# Mutating a nanobody against a DUF905 protein

The target is a DUF905 domain-containing protein from Gammaproteobacteria.

Target sequence: MNEARAVLPDDTFTREQAEAVAAQYTNVVTEEGQGAHFRLVLLHEGFMTWWAWNFEQGSRGEINHAIKRYGIRKSQ

Starting nanobody, numbered sequentially along the chain: QVQLVESGGGSVQPGESLRLSCQASGRAISLLLVAWYRQAPGKQRELVARILLDGSTRYGDSAWGRFTISRDNTRNTVYLQMTSLNVEDTAVYYCNGNNAEWDRETKKSSYWGRGTQVTVSS

Predicted starting complex, target first:
């Protein structure tokens, strides 16, 4: 049975969407930027490997794929 | 305090070239993941190019094939070499620096410069 997981949309995204993705993994975090800007960040042993700002459009497949492959799911 | 200062912007005609510089202070550029973003009036800020710690680069769709990002650790500077400029490249260009090691306590790893204006018009 495949579990449904929250992923970022292909377009811009909201804080709620980013937080829903980050909540699933120990190595995915949200970070506030300037003004209304914020991002989702993928970490490897504490180092940034990938990020997506809320205002960026397109290419969400890369970060969603990276999170699916390298995300460390939180234990319940 | 980490600061990023962009320079090299200006007014040019279509087809000309410019080189933008992003000079870091307060931290070695070799410890930062650096990206160039741009924002035209009325538009969202968009990725132009980025360079990671291992030297790998990625480019936004609008920059691909025309722009080159590079890093000079001895000058603590990242460059954006822009060629074949056209009117759609008119924007404020921002340098974005990111600590490679994410600080869980502060939850802040990103720094932005104030931007440098590039204007392409005939």
């Amino acid at each position: 049975m495949n579990e449904a997981r929250a992923v970022l949309p292909d377009d811009t995204f909201t804080r709620e969407q980013a937080e829903a993705v980050a909540a699933q993994y120990t190595n995915v975090v949200t970070e506030e930027g300037q003004g209304a800007h914020f991002r989702l960040v993928l970490l490897h042993e504490g180092f940034m490997t990938w990020w997506a700002w809320n205002f960026e459009q397109g290419s969400r497949g890369e970060i969603n794929h990276a999170i699916k492959r390298y995300g460390i799911r939180k234990s319940q | 305090q980490v600061q990023l200062v962009e320079s090299g912007g200006g007014s040019v005609q279509p087809g000309e070239s410019l080189r933008l510089s992003c000079q870091a202070s307060g931290r070695a550029i070799s410890l930062l993941l650096v990206a160039w973003y741009r924002q035209a009036p009325g538009k969202q800020r968009e990725l132009v190019a980025r360079i990671l710690l291992d030297g790998s680069t990625r480019y936004g769709d609008s920059a691909w094939g025309r722009f080159t990002i590079s890093r000079d650790n001895t000058r603590n500077t990242v460059y954006l070499q822009m060629t074949s400029l056209n009117v759609e490249d008119t924007a404020v260009y921002y340098c974005n620096g990111n600590n490679a090691e994410w600080d869980r306590e502060t939850k802040k790893s990103s720094y932005w410069g104030r931007g440098t204006q590039v204007t392409v018009s005939s």

All structures and binding outcomes described here are predicted by computation, not measured.

## Design 1: R50T+N98G

The starting nanobody is the first template, and R50T+N98G makes it a much poorer predicted binder. In the template, R50 of CDR2 lies against target W50 and W51, while N98 of CDR3 hydrogen-bonds to target R39 and touches M48. Shorter residues probably cannot fill these roles, but the mutant cannot be placed reliably on the target, and neither mutation can be singled out. Both are dropped.

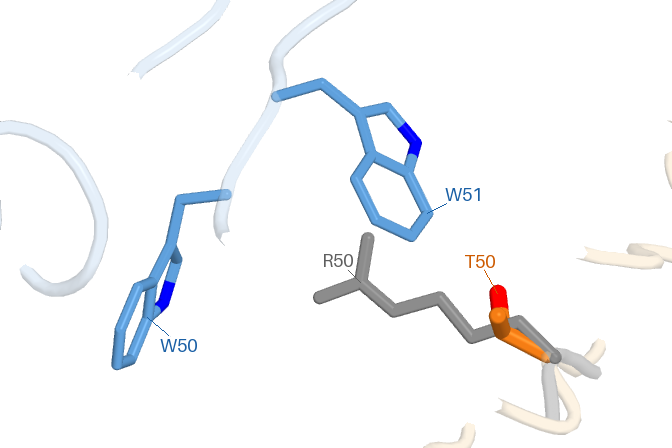
R50T beside target W50 and W51, with the old side chain gray, the new one orange and target residues blue. In every panel, a dashed line is a polar contact in that particular model; only those that persist from model to model count as bonds in the text.

## Design 2: R104M+S109D

With R104M+S109D in CDR3, the nanobody is expected to be a weaker binder. R104 only grazes target T26, V29 and L43, whereas S109 hydrogen-bonds to target E31 and R39. The new contacts are uncertain, but an aspartate next to E31 would plausibly be repelled by its negative charge. The template stays.

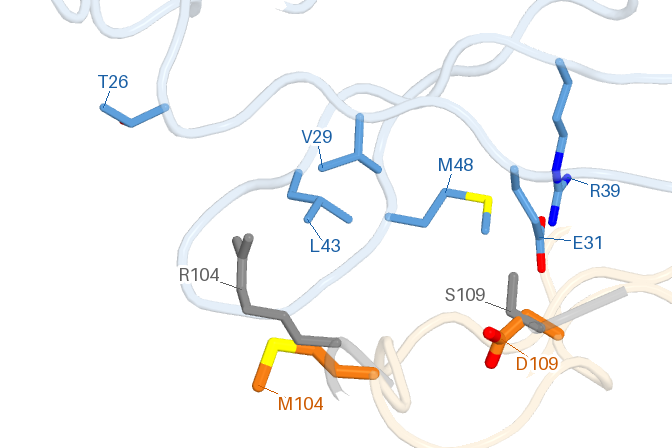
R104M+S109D with target T26, V29, E31, R39, L43 and M48.

## Design 3: N96S+N98M

The CDR3 pair N96S+N98M leaves predicted binding about the same. Serine gives up the faint contact of N96 with target W51 and W53. Methionine loses the N98 hydrogen bond to target R39 but lies along R39, M48 and W51. In the framework, binder R45 and Y94 gain contacts with target Q34, while binder Y37 lets go of W51 and W53. Gains and losses seem to cancel, and the pair is not kept.

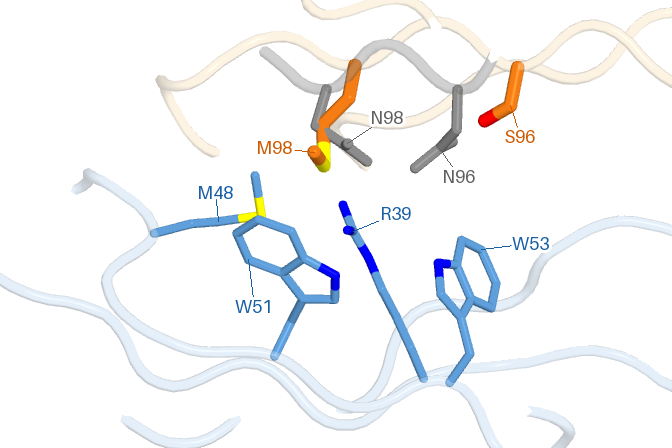
N96S+N98M among target R39, M48, W51 and W53.

## Design 4: A100V+S109E

A100V+S109E, also in CDR3, gives a poorer predicted binder. A100 makes a backbone-to-backbone hydrogen bond with target M48, which a branched valine might disturb. Glutamate at 109 again puts an acid where serine bonds to target E31. Without a dependable model of the complex, both explanations are tentative. The template is unchanged.

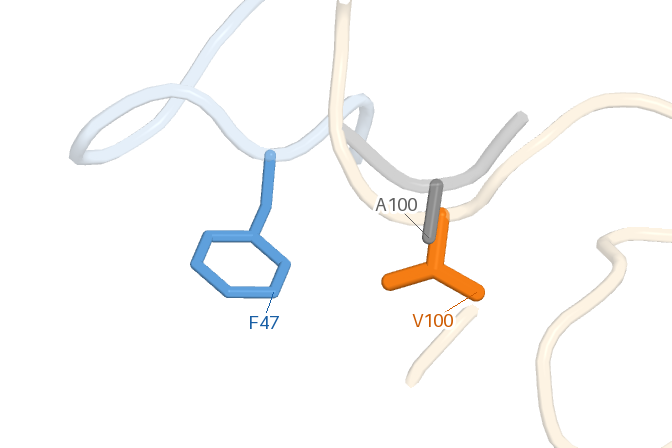
A100V next to target F47.

## Design 5: W102Y

The single mutation W102Y yields a better predicted binder. Tyrosine preserves what tryptophan does at this CDR3 position: nonpolar contact with target V29, L43 and M48, a hydrogen bond to E31 and a backbone bond with G46. It also settles against target E31 and V41, suggesting that the smaller ring with its hydroxyl better fits this hydrophobic patch with an acidic edge. Binder R104 gains a bond to the backbone of target T26, although S109 loses its backbone bond to E31. This design becomes the template.

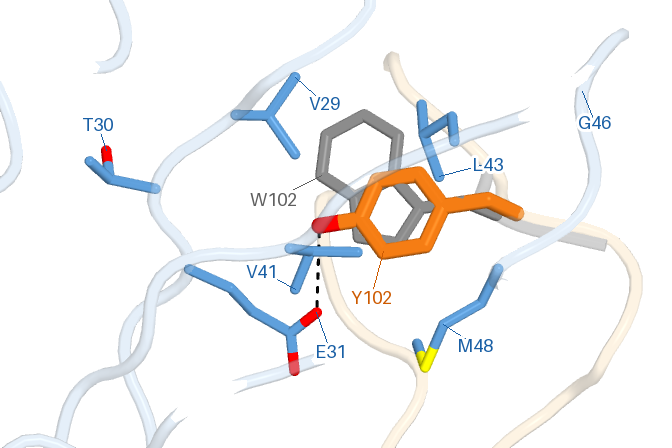
W102Y with target V29, E31, V41, L43, G46 and M48.

## Design 6: N98L

Adding N98L is expected to produce a much weaker binder. Leucine is close to asparagine in size but cannot hydrogen-bond to target R39, and no trustworthy binding geometry emerges. The missing bond is unlikely to be the whole story, since methionine is tolerated alongside N96S. Perhaps a flexible chain can adapt where branched leucine cannot. N98 stays.

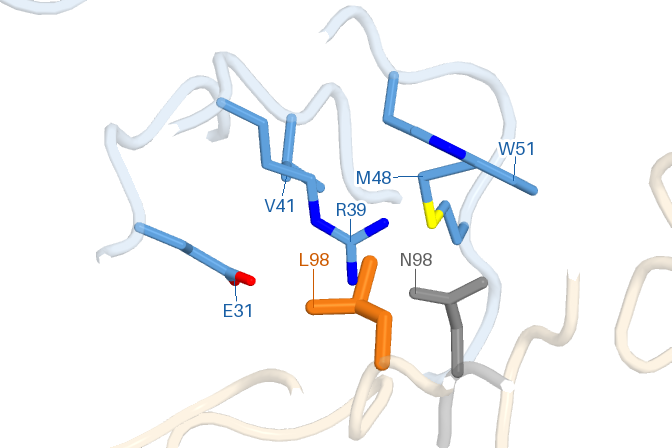
N98L with target E31, R39, V41, M48 and W51.

## Design 7: Y102H+S109N

Y102H+S109N is neither a better nor a poorer predicted binder than the template. Histidine retains the bonds to target E31 and G46 and still touches L43, but no longer reaches V29, V41 or M48. Asparagine at 109 bonds to target E31 and releases R39. The contacts do not explain why these losses cost so little, and one mutation may offset the other. Neither is carried forward.

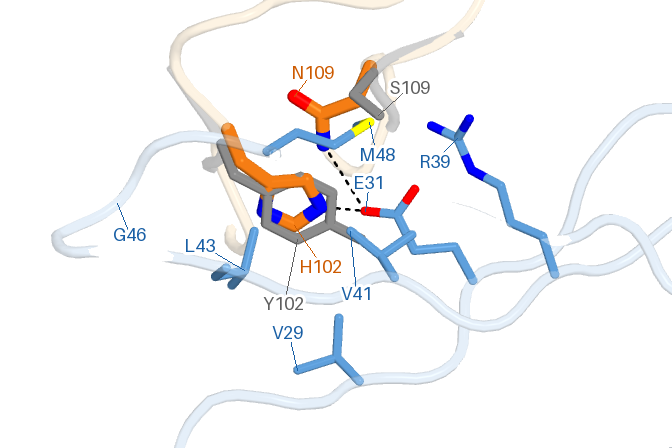
Y102H+S109N with target V29, E31, R39, V41, L43, G46 and M48.

## Design 8: E101R+S110A

A nanobody with E101R+S110A in CDR3 is expected to be a stronger binder. Each position keeps its partner, target F47 for 101 and target W53 for 110, and neighboring S109 regains its backbone bond to target E31. Alanine may suit an aromatic surface better than polar serine, and arginine can lie favorably over a phenyl ring, but their contributions cannot be separated. Both join W102Y in the template.

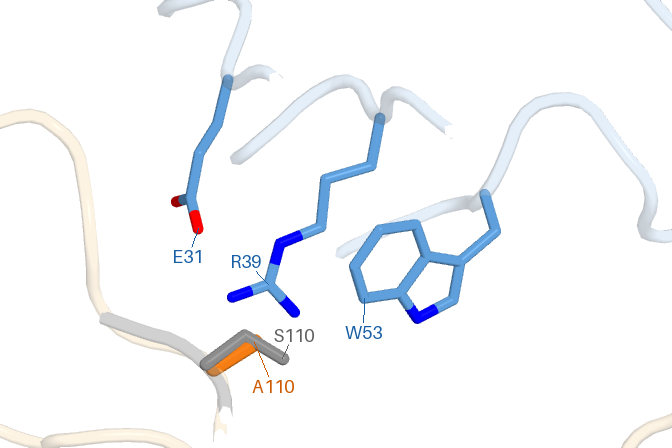
S110A near target E31, R39 and W53.

## Design 9: L52W+S109Y

Combining L52W in CDR2 with S109Y makes a much poorer predicted binder. Where leucine only skims target T49 and W51, tryptophan bonds to the T49 backbone and leans on W50. Tyrosine at 109, however, rests against target E31 without serine's hydrogen bonds to E31 and R39, and binder Y102 loses touch with target V41. The disruption around CDR3 may outweigh the new CDR2 contacts. The pair is discarded.

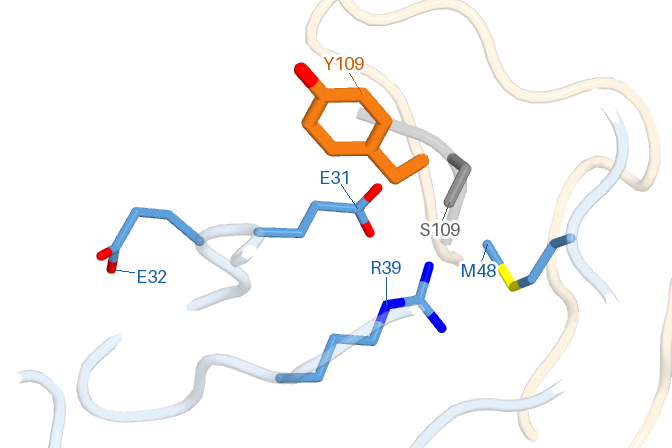
S109Y with target E31, E32, R39 and M48.

## Design 10: R50F

R50F alone is expected to give a much weaker binder. Binder R50 spans target W50 and W51, whereas phenylalanine meets only W51. Arginine's long chain and flat, positively charged tip probably suit these tryptophans in a way that a compact nonpolar ring does not. The template keeps R50.

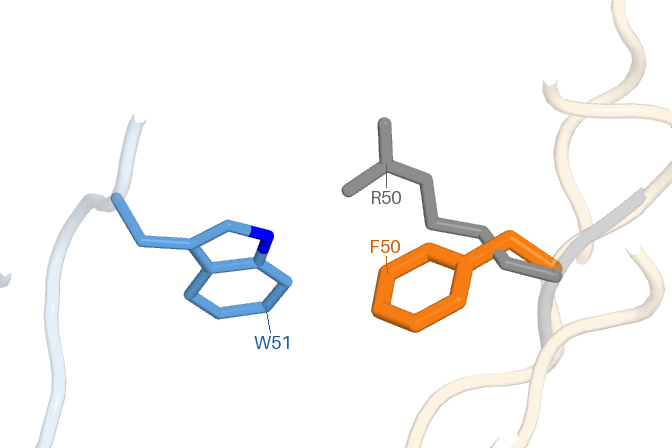
R50F beside target W51, with the old binder laid onto the new pose.

## Design 11: R58E+K107Q

The pair R58E+K107Q results in a poorer predicted binder. R58 in CDR2 forms a salt bridge with target E62. Glutamate finds contact with target W50 but brings a like charge close to E62. In CDR3, position 107 remains at the fringe of target T30, E31 and E32, so the charge reversal is the likelier cause, though it is not isolated. Neither mutation is kept.

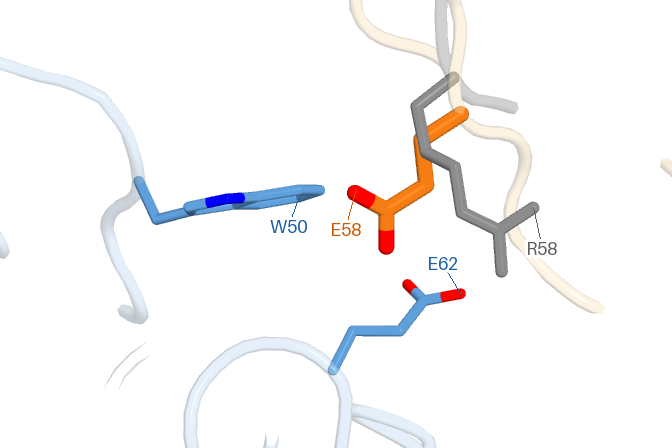
R58E with target W50 and E62.

## Design 12: A35S+R58K

With A35S+R58K, the design is expected to be a weaker binder. Lysine preserves the salt bridge to target E62 but lacks arginine's close fit against it. Position 35 in CDR1 just brushes target W51 before and after. Elsewhere, binder Y37 loses target W51 and W53, and Y102 loses V41, suggesting that even conservative mutations can shift the wider interface. The template stands.

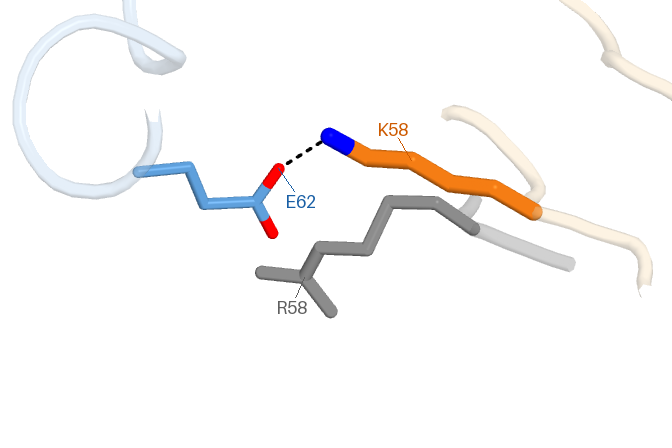
R58K next to target E62.

## Design 13: R50Y+N99R

R50Y+N99R is about as good a predicted binder as the template. Tyrosine gives up target W50 and hardly reaches W51, while position 99 in CDR3 stays marginal to target M48. Contacts move elsewhere: binder R45 gains target Q34 and H37, and A100 gains F47, as binder L33 and Y37 lose some of theirs. This rearrangement may compensate, but it does not clearly explain the contrast with R50F. The pair is not adopted.

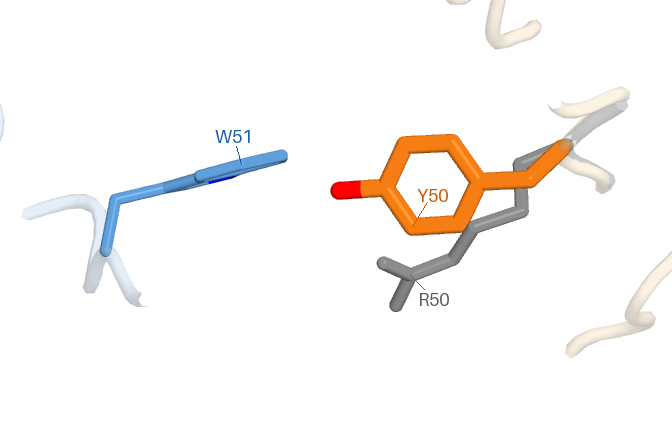
R50Y beside target W51, with the old binder laid onto the new pose.

## Design 14: L33T+K107R

Introducing L33T+K107R gives a poorer predicted binder. L33 in CDR1 nestles against target M48 and W51, and the smaller, more polar threonine makes no lasting contact. Arginine at 107 is peripheral, as lysine is. Binder Y37 and R50 also lose their hold on target W51, so loosening around that ring is a plausible cause, despite new contacts from binder R45 and A100. Both mutations are dropped.

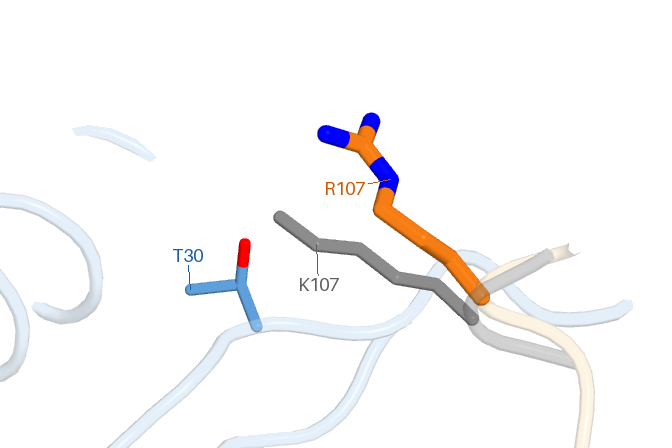
K107R near target T30.

## Design 15: R58H+S109N

R58H+S109N is expected to be a stronger binder. Histidine trades the salt bridge with target E62 for contact with the ring of target W50. Asparagine bonds to target E31 through both backbone and side chain, leaving R39. Meanwhile, binder R50 gains a bond to the backbone of target W51, and N98 comes against the same residue. A closer fit around the tryptophans may explain the gain, which belongs to the pair. Both enter the template.

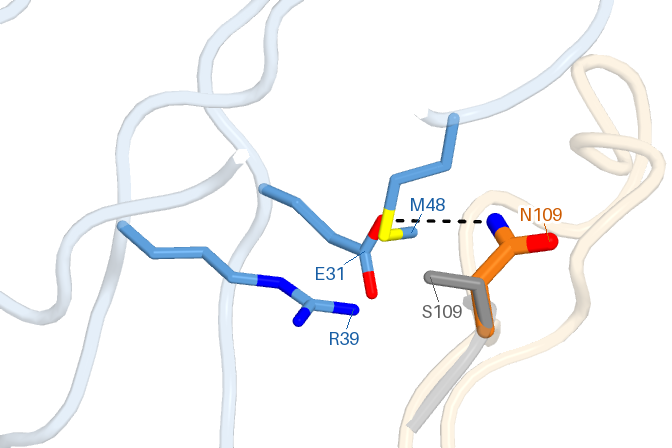
S109N with target E31, R39 and M48.

## Design 16: R50I+Y102R

R50I+Y102R turns the template into a much poorer predicted binder. Isoleucine still touches target W51 but loses arginine's contact with W50, its bond to the W51 backbone and its salt bridge with E56. Arginine at 102 forms a salt bridge with target E31 yet abandons V41, L43 and M48. Binder L52 and H58 also part from target W50. The new charge pair apparently cannot repay such broad losses, and the template is retained.

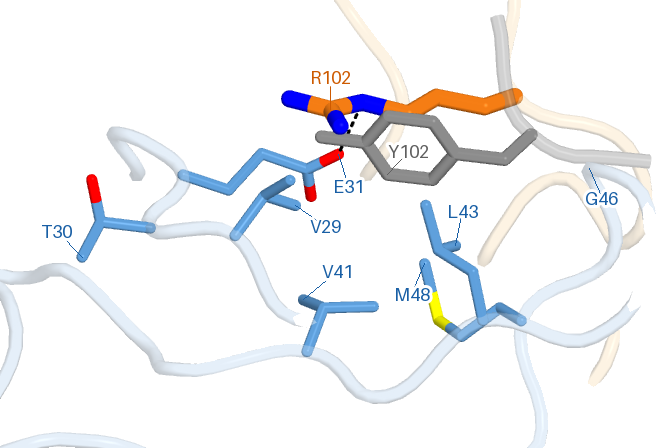
Y102R with target V29, E31, V41, L43, G46 and M48.

## The final design

The best design is design 15, which carries R58H+E101R+Y102 from the W102Y mutation, together with S109N+S110A. It is a much better predicted binder than the starting nanobody, and its interface is modelled with confidence.

Final sequence: QVQLVESGGGSVQPGESLRLSCQASGRAISLLLVAWYRQAPGKQRELVARILLDGSTHYGDSAWGRFTISRDNTRNTVYLQMTSLNVEDTAVYYCNGNNARYDRETKKNAYWGRGTQVTVSS

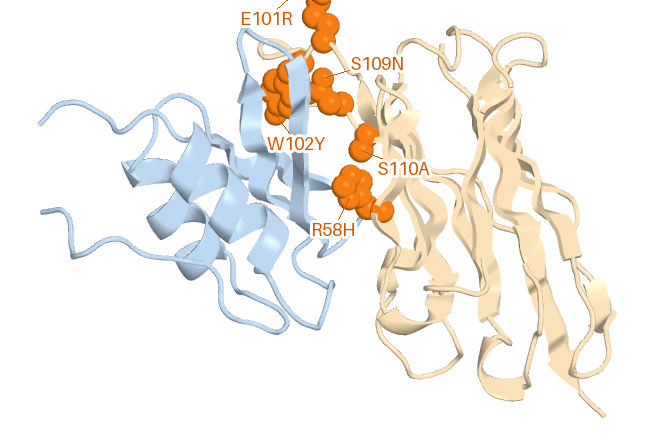
The final complex, with the target pale blue, the binder pale orange and side chains that differ from the start as orange spheres.

## What this target wants from a binder

The predictions favor close coverage of the target's aromatic surface at W50, W51, W53 and F55. The binder supplies it with nonpolar L33, L52 and A110, with R50 and H58, and with framework Y37, R45 and W112, which are never mutated here. Arginine is the best-supported choice at 50, although tyrosine is tolerated alongside N99R. At 58, the salt bridge to target E62 appears dispensable.

In CDR3, the predictions favor tyrosine at 102, covering target V29, V41, L43 and M48 while bonding to E31. They also favor asparagine at 98 facing target R39, and a small, neutral hydrogen-bonding residue, serine or asparagine, at 109 facing E31. Binder R101 rests on target F47, flanked by backbone bonds from 100 and 102 to target M48 and G46.

The clearest things to avoid are phenylalanine at binder position 50 and leucine at 98. Paired mutations also argue, less directly, against acids at 58 or 109, a bulky ring at 109, threonine at 33 and arginine at 102.